User: How can a small protein cover exposed hydrophobic side chains on a helix while accommodating the charges around them? That is the problem at this site on a Cache type 2 domain-containing protein from unclassified Massilia. The design is a 64-residue minibinder.

Target: MKPQFAALALALVAAASPAAGPAAKDAEDLVAQGAVFLRTRGKAELIRRINARDPMFYRGDLYLHMRDARTGVMLAHPLTPWQIGQDLLDVPDATGRKYRREIIELAATRGKGWVDYTYKNPADGRAQPRSNYIARVGDVVLESSIDKK

Starting binder: MINDEDNKQFIRELKGSDLSIEQVEGAINAFLVEAYKQGVPDEAFERYARELKAAKAEIARRRA

Predicted structure:
Amino acid sequence: MKPQFAALALALVAAASPAAGPAAKDAEDLVAQGAVFLRTRGKAELIRRINARDPMFYRGDLYLHMRDARTGVMLAHPLTPWQIGQDLLDVPDATGRKYRREIIELAATRGKGWVDYTYKNPADGRAQPRSNYIARVGDVVLESSIDKK
Amino acid sequence: MINDEDNKQFIRELKGSDLSIEQVEGAINAFLVEAYKQGVPDEAFERYARELKAAKAEIARRRA
Repeated sequence: MKPQFAALALALVAAASPAAGPAAKDAEDLVAQGAVFLRTRGKAELIRRINARDPMFYRGDLYLHMRDARTGVMLAHPLTPWQIGQDLLDVPDATGRKYRREIIELAATRGKGWVDYTYKNPADGRAQPRSNYIARVGDVVLESSIDKK
Repeated sequence: MINDEDNKQFIRELKGSDLSIEQVEGAINAFLVEAYKQGVPDEAFERYARELKAAKAEIARRRA
């Protein structure tokens, strides 16, 4: 039989955060965690947890956020709550890319995948390429971004 | 692929363990995350989630 399920779950309780920053697998795993939480605990509870920076979904430089799958309107975000409810679909990133349109189109056509964008940090003006993992679950898209080199 | 027999066996393992309720909840979460990642069909996922929730409740009653 497969005792690994119980042993694996115990090992996961002690997992440590990476020191150098998150990798692609970390974003994918966080989105999977969010998807399971959404399906078992509901949308309203996931929104509350994301906005509250619950450690399950927030580890500083790795965090979950969520938008409406049809409109791309942000529903929950731990760092930029001012985006919640705003129509930003056509607002380009620092390189002119309308990446939010790409997110909802990818979610509608393939259900999941990666969308690149460039974040311009308002504190220092520096451009940071980012990769955003997205997965559609019902009427929302769950997302987590990592730095791209 | 996680299937019905895997879920039944996992439930037996949980019920036979001395894990705390917090550890049981963590184990159930890890199992459901793996089922999701493997692409388990929605109807099976929902059934496993429901059955595992009931198993946790039974374990909690026995240890209360």

Model: It generally takes nonpolar packing bordered by complementary charges. Initially, the binder's second and third helices lie against target Ala32, Ala35 and Val36, with salt bridges to target Asp29 and Arg39 on either side. All structures and binding changes here are computed predictions, not measurements. Substitutions are always in the binder, and each variant is compared with the parent sequence, the best design so far.

User: Are Asn29Phe and Glu34Arg predicted to weaken binding?

Model: No, they greatly strengthen predicted binding, and both enter the parent sequence. In binder helix 2, Asn29 hydrogen-bonds to target Gln33, whereas phenylalanine lies against target Gln33, Val36, Phe37 and Met56. Neither residue at binder position 34 has a steady partner. The pose shifts, and binder Phe31 leaves target Phe5. Burying more nonpolar surface plausibly helps, though the two substitutions are not separated.

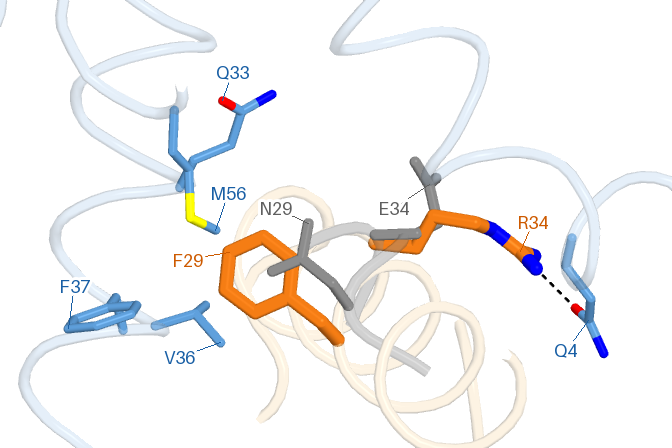
Asn29Phe and Glu34Arg with target Gln4, Gln33, Val36, Phe37 and Met56, showing old side chains in gray, new ones in orange and target residues in blue. The close-ups each come from a single predicted structure, whose polar contacts are dashed; the discussion ignores those that don't recur across predictions.

User: Is complex formation favoured or disfavoured by Gly26Lys with Tyr36Arg?

Model: Strongly disfavoured in the prediction, so the parent sequence stays. In binder helix 2, Gly26 has no steady contact, but Tyr36 covers target Ala32, Ala35 and Val36. The variant cannot be placed reliably. A charged arginine may be a poor cover for that nonpolar patch.

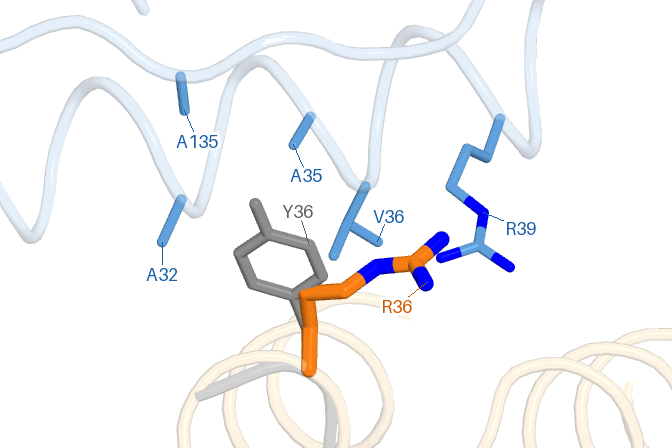
Tyr36Arg, laid onto the parent's pose, with target Ala32, Ala35, Val36 and Arg39.

User: Tell me whether the variant with Tyr36Val and Asp42Gln gains or loses predicted affinity.

Model: It loses much of its predicted affinity and is dropped. Valine keeps target Ala32 and Val36 but misses Ala35. In binder helix 3, Gln42 only grazes target Arg39, where aspartate forms a salt bridge. The pose also shifts: binder Leu32 settles against target Val36, while binder Phe29 loses target Phe37 and binder Glu46 loses its bridge to target Arg39.

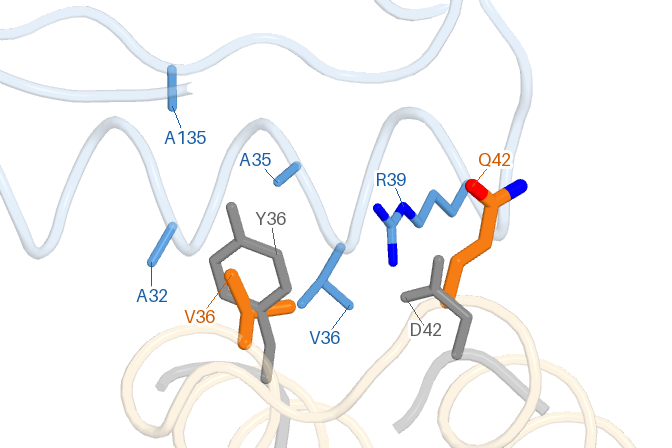
Tyr36Val and Asp42Gln with target Ala32, Ala35, Val36 and Arg39.

User: Do Ala27Leu and Ala44Lys weaken modelled binding?

Model: No, modelled binding strengthens, and both are carried forward. Neither alanine has a steady target contact. Leu27, in binder helix 2, just brushes target Leu8, and Lys44, in helix 3, finds no partner. So little new contact does not clearly explain the gain.

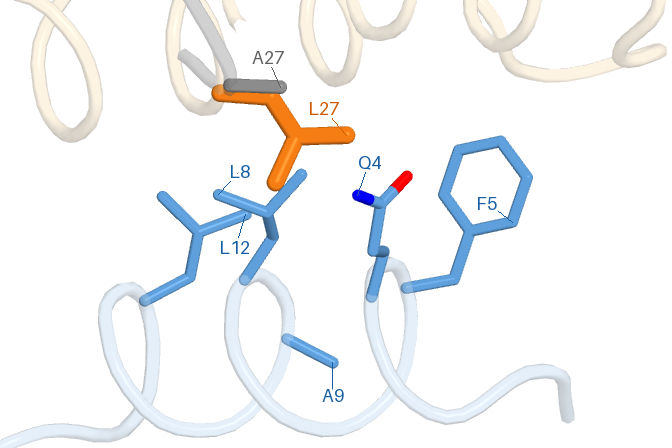
Ala27Leu with target Gln4, Phe5, Leu8, Ala9 and Leu12.

User: Do Phe29Ser and Asp42Gln favour or disfavour the complex?

Model: They are predicted to disfavour it strongly, and neither is kept. The parent's Phe29 sits against target Gln33, Val36, Phe37 and Met56, and its Asp42 pairs with target Arg39. No dependable pose emerges for the variant, perhaps because a broad nonpolar contact and a charge pair disappear together.

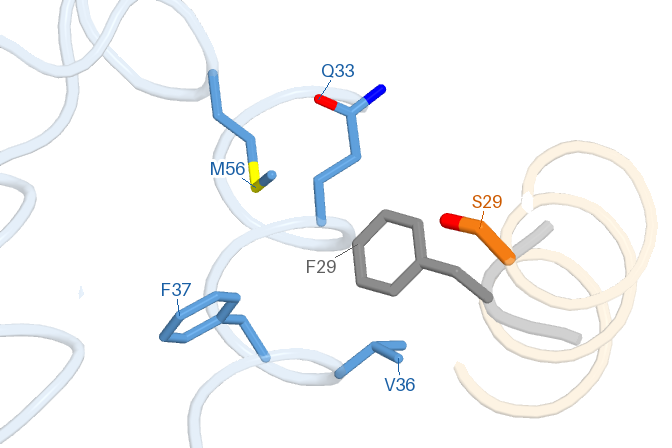
Phe29Ser with target Gln33, Val36, Phe37 and Met56.

User: Does the variant with Tyr36His and Lys37Met gain or lose computed affinity?

Model: Computed affinity falls steeply, so the parent sequence stands. The smaller, more polar histidine touches target Ala32 and Val36 but no longer Ala35. Next door in binder helix 2, methionine preserves lysine's packing against target Ala32 but gives up its salt bridge to target Asp29. Removing a positive charge near target Lys25 apparently does not compensate.

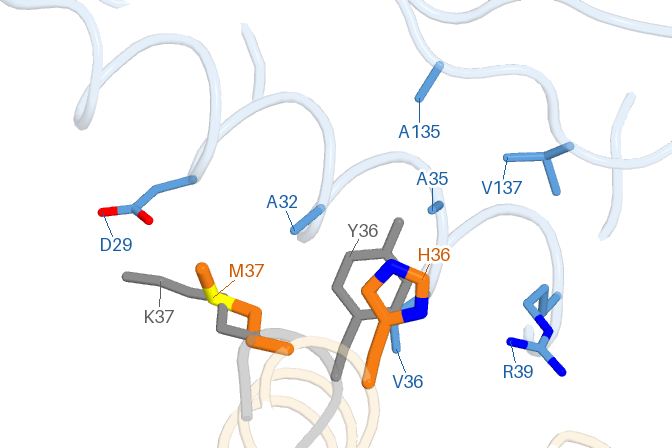
Tyr36His and Lys37Met with target Asp29, Ala32, Ala35 and Val36.

User: Are Phe45Asp and Glu46Tyr expected to weaken binding?

Model: Yes, a large loss is expected, and both are discarded. In the parent's helix 3, Phe45 rests on target Val36 and Arg39, and binder Glu46 pairs with that arginine. The variant has no trustworthy pose. Exchanging the places of ring and acid probably suits neither contact.

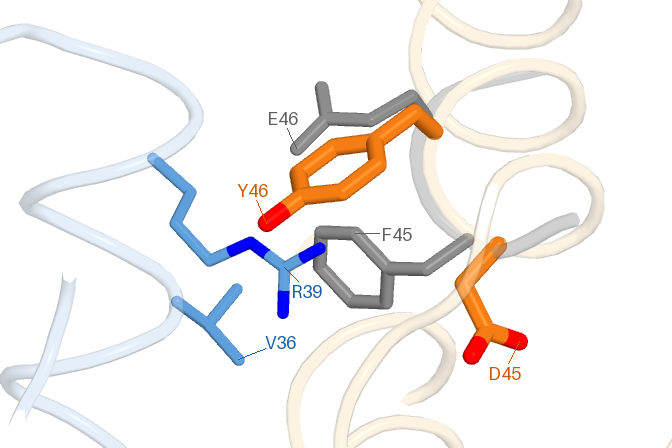
Phe45Asp and Glu46Tyr, laid onto the parent's pose, with target Val36 and Arg39.

User: Is association favoured or disfavoured by Tyr36Val with Phe45Val?

Model: Heavily disfavoured in the model, leaving the parent sequence unchanged. Between them, the two binder rings cover target Ala32, Ala35, Val36 and Arg39. With valines, the binder's placement becomes uncertain. Valine is nonpolar but short, which suggests that hydrophobicity without reach is insufficient at one or both positions.

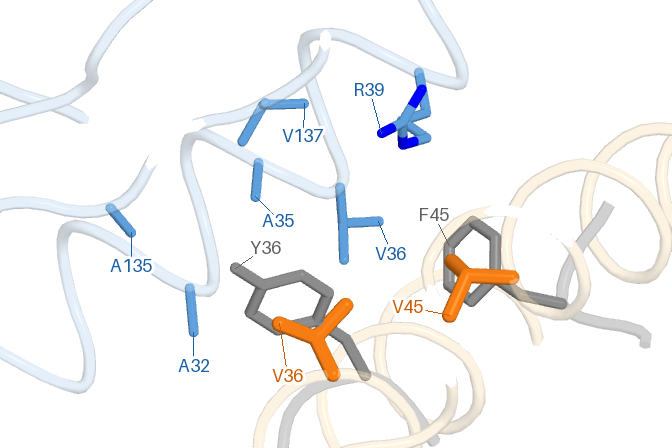
Tyr36Val and Phe45Val with target Ala32, Ala35, Val36 and Arg39.

User: Tell me whether predicted affinity rises or falls with Lys15Phe and Glu46Asp.

Model: Predicted affinity rises, and this variant becomes the parent sequence. Position 15, in binder helix 1, has no steady target contact before or after. Binder Asp46 keeps glutamate's salt bridge to target Arg39. A shorter acid may lose less freedom on pairing, but the contacts do not reveal which substitution helps.

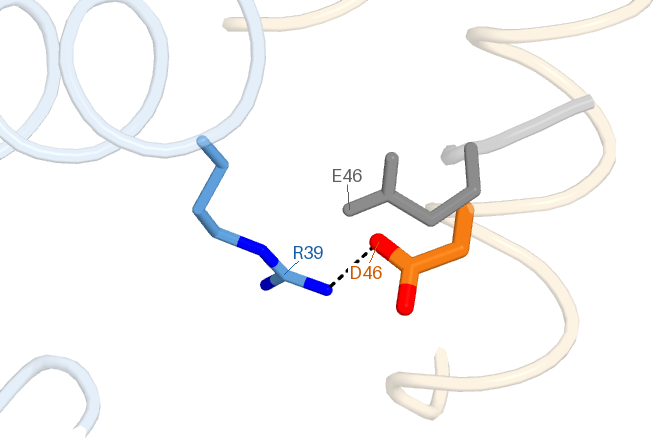
Glu46Asp with target Arg39.

User: Do Leu27Ile and Phe45Leu weaken computed binding?

Model: Yes, computed binding is much weaker, and neither is retained. Binder position 27 has no steady contact in either design. At binder position 45, leucine still meets target Arg39 but loses target Val36, although binder Leu32 now packs there. The likely cost is losing a ring that spans both target residues.

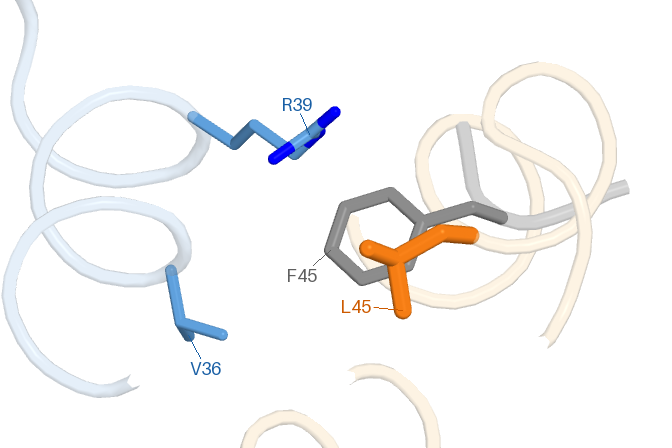
Phe45Leu with target Val36 and Arg39.

User: Is complex formation favoured or disfavoured by Phe15Leu with Gln23Glu?

Model: Neither; predicted formation is about the same, so the parent sequence stays. Binder positions 15 and 23, in helices 1 and 2, lack steady target contacts before and after, which fits their tolerating this pair.

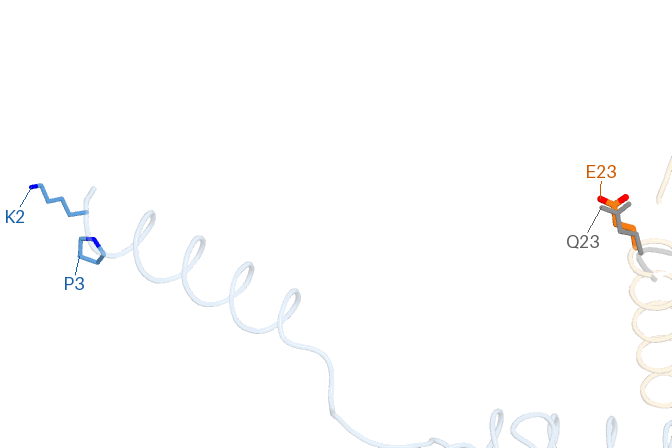
Gln23Glu with target Lys2 and Pro3.

User: Does the variant with Gly16Ala and Arg34Glu gain or lose modelled affinity?

Model: It loses modelled affinity and is set aside. Neither position 16 in binder helix 1 nor position 34 in helix 2 engages the target steadily in either design, so direct contacts leave the loss unexplained.

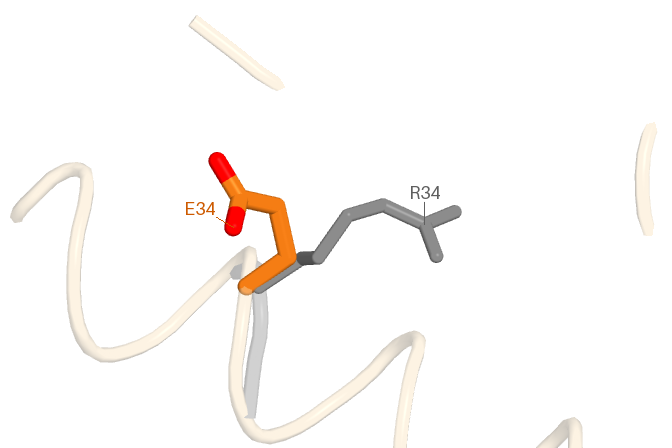
Arg34Glu, with no target residue close enough to draw.

User: Is Arg34Glu with Arg63Gln predicted to weaken binding?

Model: Yes, predicted binding weakens, and the pair is not kept. Binder position 63, in helix 3, lacks a steady partner with either side chain, as does position 34. Both substitutions make the binder more negative, which might matter at longer range.

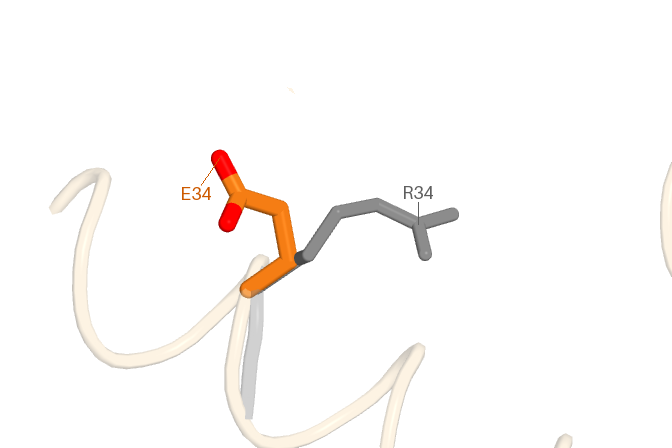
Arg34Glu in a view without nearby target residues.

User: Do Gln9Arg and Arg34Glu favour or disfavour association?

Model: They disfavour it in the model, so the parent sequence holds. Binder position 9, in helix 1, and position 34 make no lasting target contacts, old or new. Arg34Glu now accompanies three losses with different companions, making it the likely common cause, though no contact shows why.

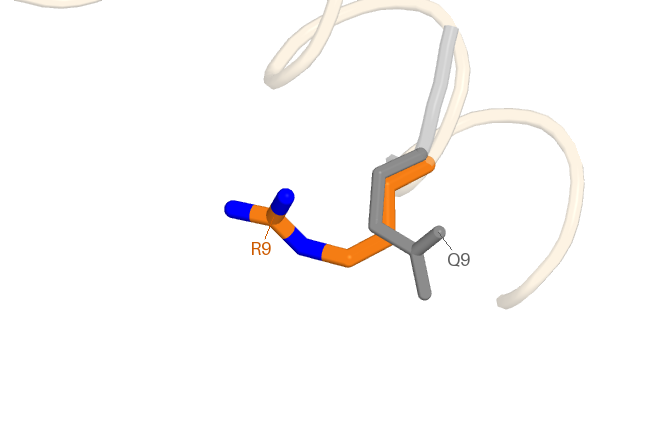
Gln9Arg, with no target residue near enough to show.

User: Tell me whether the variant with Glu25Gln and Phe29Met gains or loses predicted affinity.

Model: It suffers a large predicted loss and is dropped. In binder helix 2, position 25 gives up a glancing contact with target Arg41. Methionine retains only target Val36, losing the ring's contacts with target Gln33, Phe37 and Met56, while binder Leu32 gains packing against that same valine. A flexible nonpolar chain seems a poor replacement for a broad, flat ring.

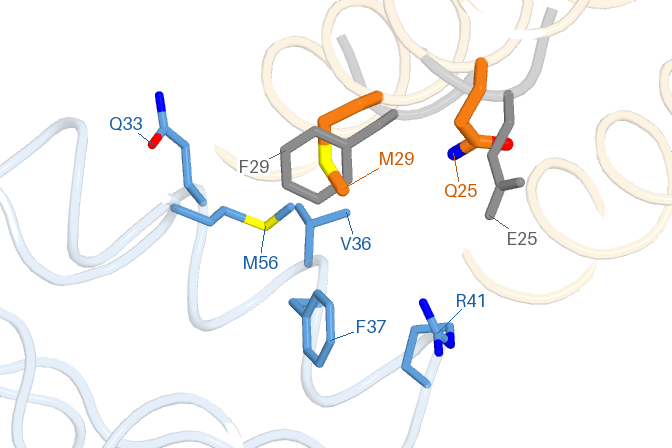
Phe29Met and Glu25Gln with target Gln33, Val36, Phe37, Arg41 and Met56.

User: Do Leu19Phe and Asp46Tyr weaken modelled binding?

Model: Yes, modelled binding weakens, and neither is adopted. Binder position 19, in a loop, has no steady contact in either design. Binder Tyr46 replaces the salt bridge to target Arg39 with packing, and binder Tyr36 also comes to rest on that arginine. These contacts seem to be worth less than the charge pair.

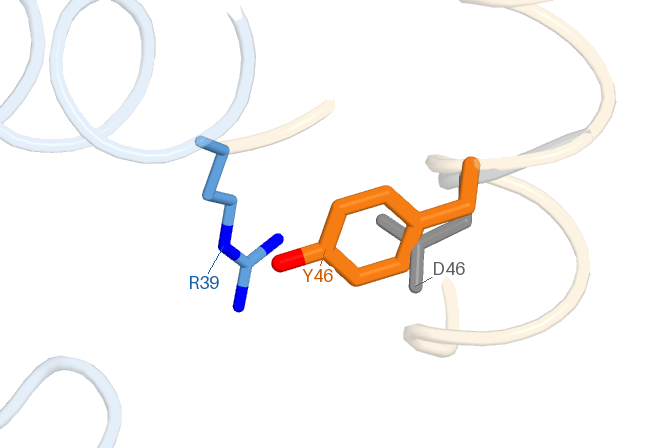
Asp46Tyr with target Arg39.

User: Is the complex favoured or disfavoured by Leu32Val with Lys37Phe?

Model: Strongly disfavoured by prediction, so the parent sequence remains. In binder helix 2, Leu32 only skims target Val36 and Thr40, while binder Lys37 pairs with target Asp29 and lies against target Ala32. The variant's pose is unresolved. Phenylalanine, like methionine earlier, cannot form that salt bridge, a plausible contributor to both losses.

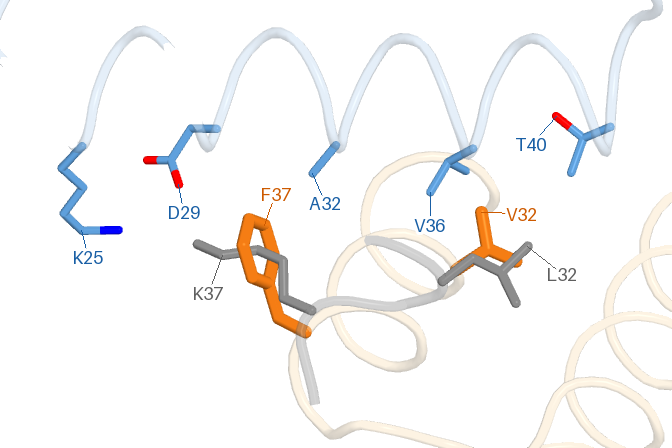
Lys37Phe and Leu32Val with target Lys25, Asp29, Ala32, Val36 and Thr40.

User: Is computed affinity gained or lost with Phe29Thr and Phe45Trp?

Model: Much computed affinity is lost, and the variant is discarded. Binder Thr29 holds none of phenylalanine's contacts with target Gln33, Val36, Phe37 and Met56. Binder Trp45 still spans target Val36 and Arg39. That points toward Phe29Thr as the main cost, without establishing that tryptophan is harmless.

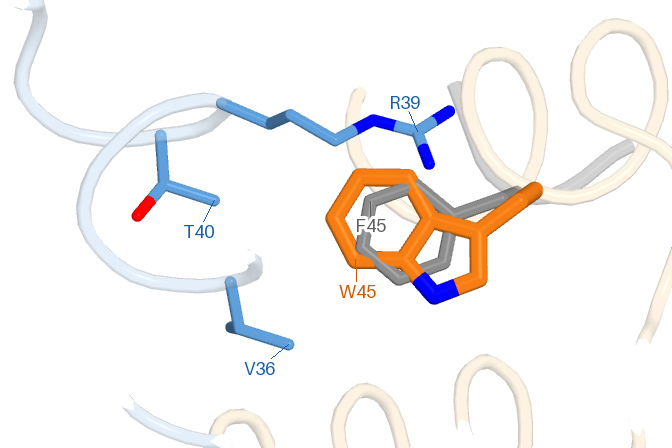
Phe45Trp with target Val36, Arg39 and Thr40.

User: Are Phe45Gln and Asp46Gln expected to weaken binding?

Model: Yes, expected binding is far weaker, and neither is kept. Binder Gln45 hydrogen-bonds to target Arg39 in place of the ring's packing against target Val36 and Arg39. Binder Gln46 loses the salt bridge and has no steady partner. Binder Leu32 gains contact with target Val36, but the new interactions apparently cannot replace the ring and charge together.

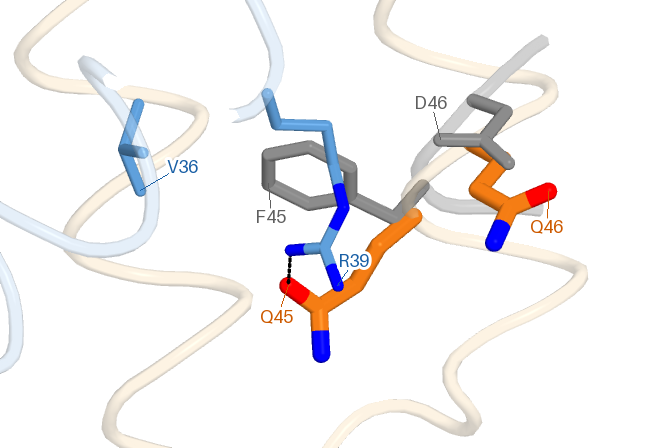
Phe45Gln and Asp46Gln with target Val36 and Arg39.

User: Which design is best overall?

Model: The one carrying Lys15Phe, Ala27Leu, Asn29Phe, Glu34Arg, Ala44Lys and Glu46Asp. It is predicted to bind far better than the starting design, with a confidently modelled interface.

Final binder: MINDEDNKQFIRELFGSDLSIEQVEGLIFAFLVRAYKQGVPDEKFDRYARELKAAKAEIARRRA

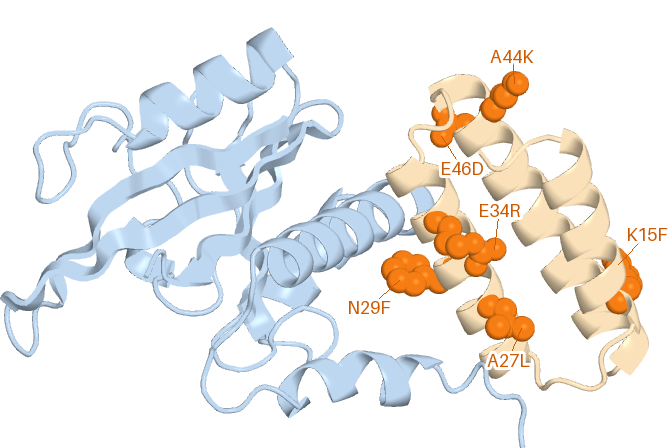
The final complex, with the target pale blue, the binder pale orange and side chains that differ from the start as orange spheres.

User: What does this target want from a binder?

Model: The predictions favour aromatic rings surrounding target Val36. Binder Phe29 extends to target Gln33, Phe37 and Met56, binder Tyr36 covers target Ala32 and Ala35, and binder Phe45 reaches target Arg39. Binder Val33 adds compact nonpolar packing against target Gln33 and Val36.

At the edges, they favour complementary charges: binder Lys37 for target Asp29, and binder Asp42 and Asp46 for target Arg39, with Asp42 also making a backbone hydrogen bond. Arginine appears preferable to glutamate at binder position 34, despite having no steady partner.

Because the substitutions come in pairs, these individual preferences are inferences. Taken together, the predictions argue against replacing the three rings with smaller, aliphatic or more polar side chains, and against neutralizing the charges that pair with target Asp29 and Arg39.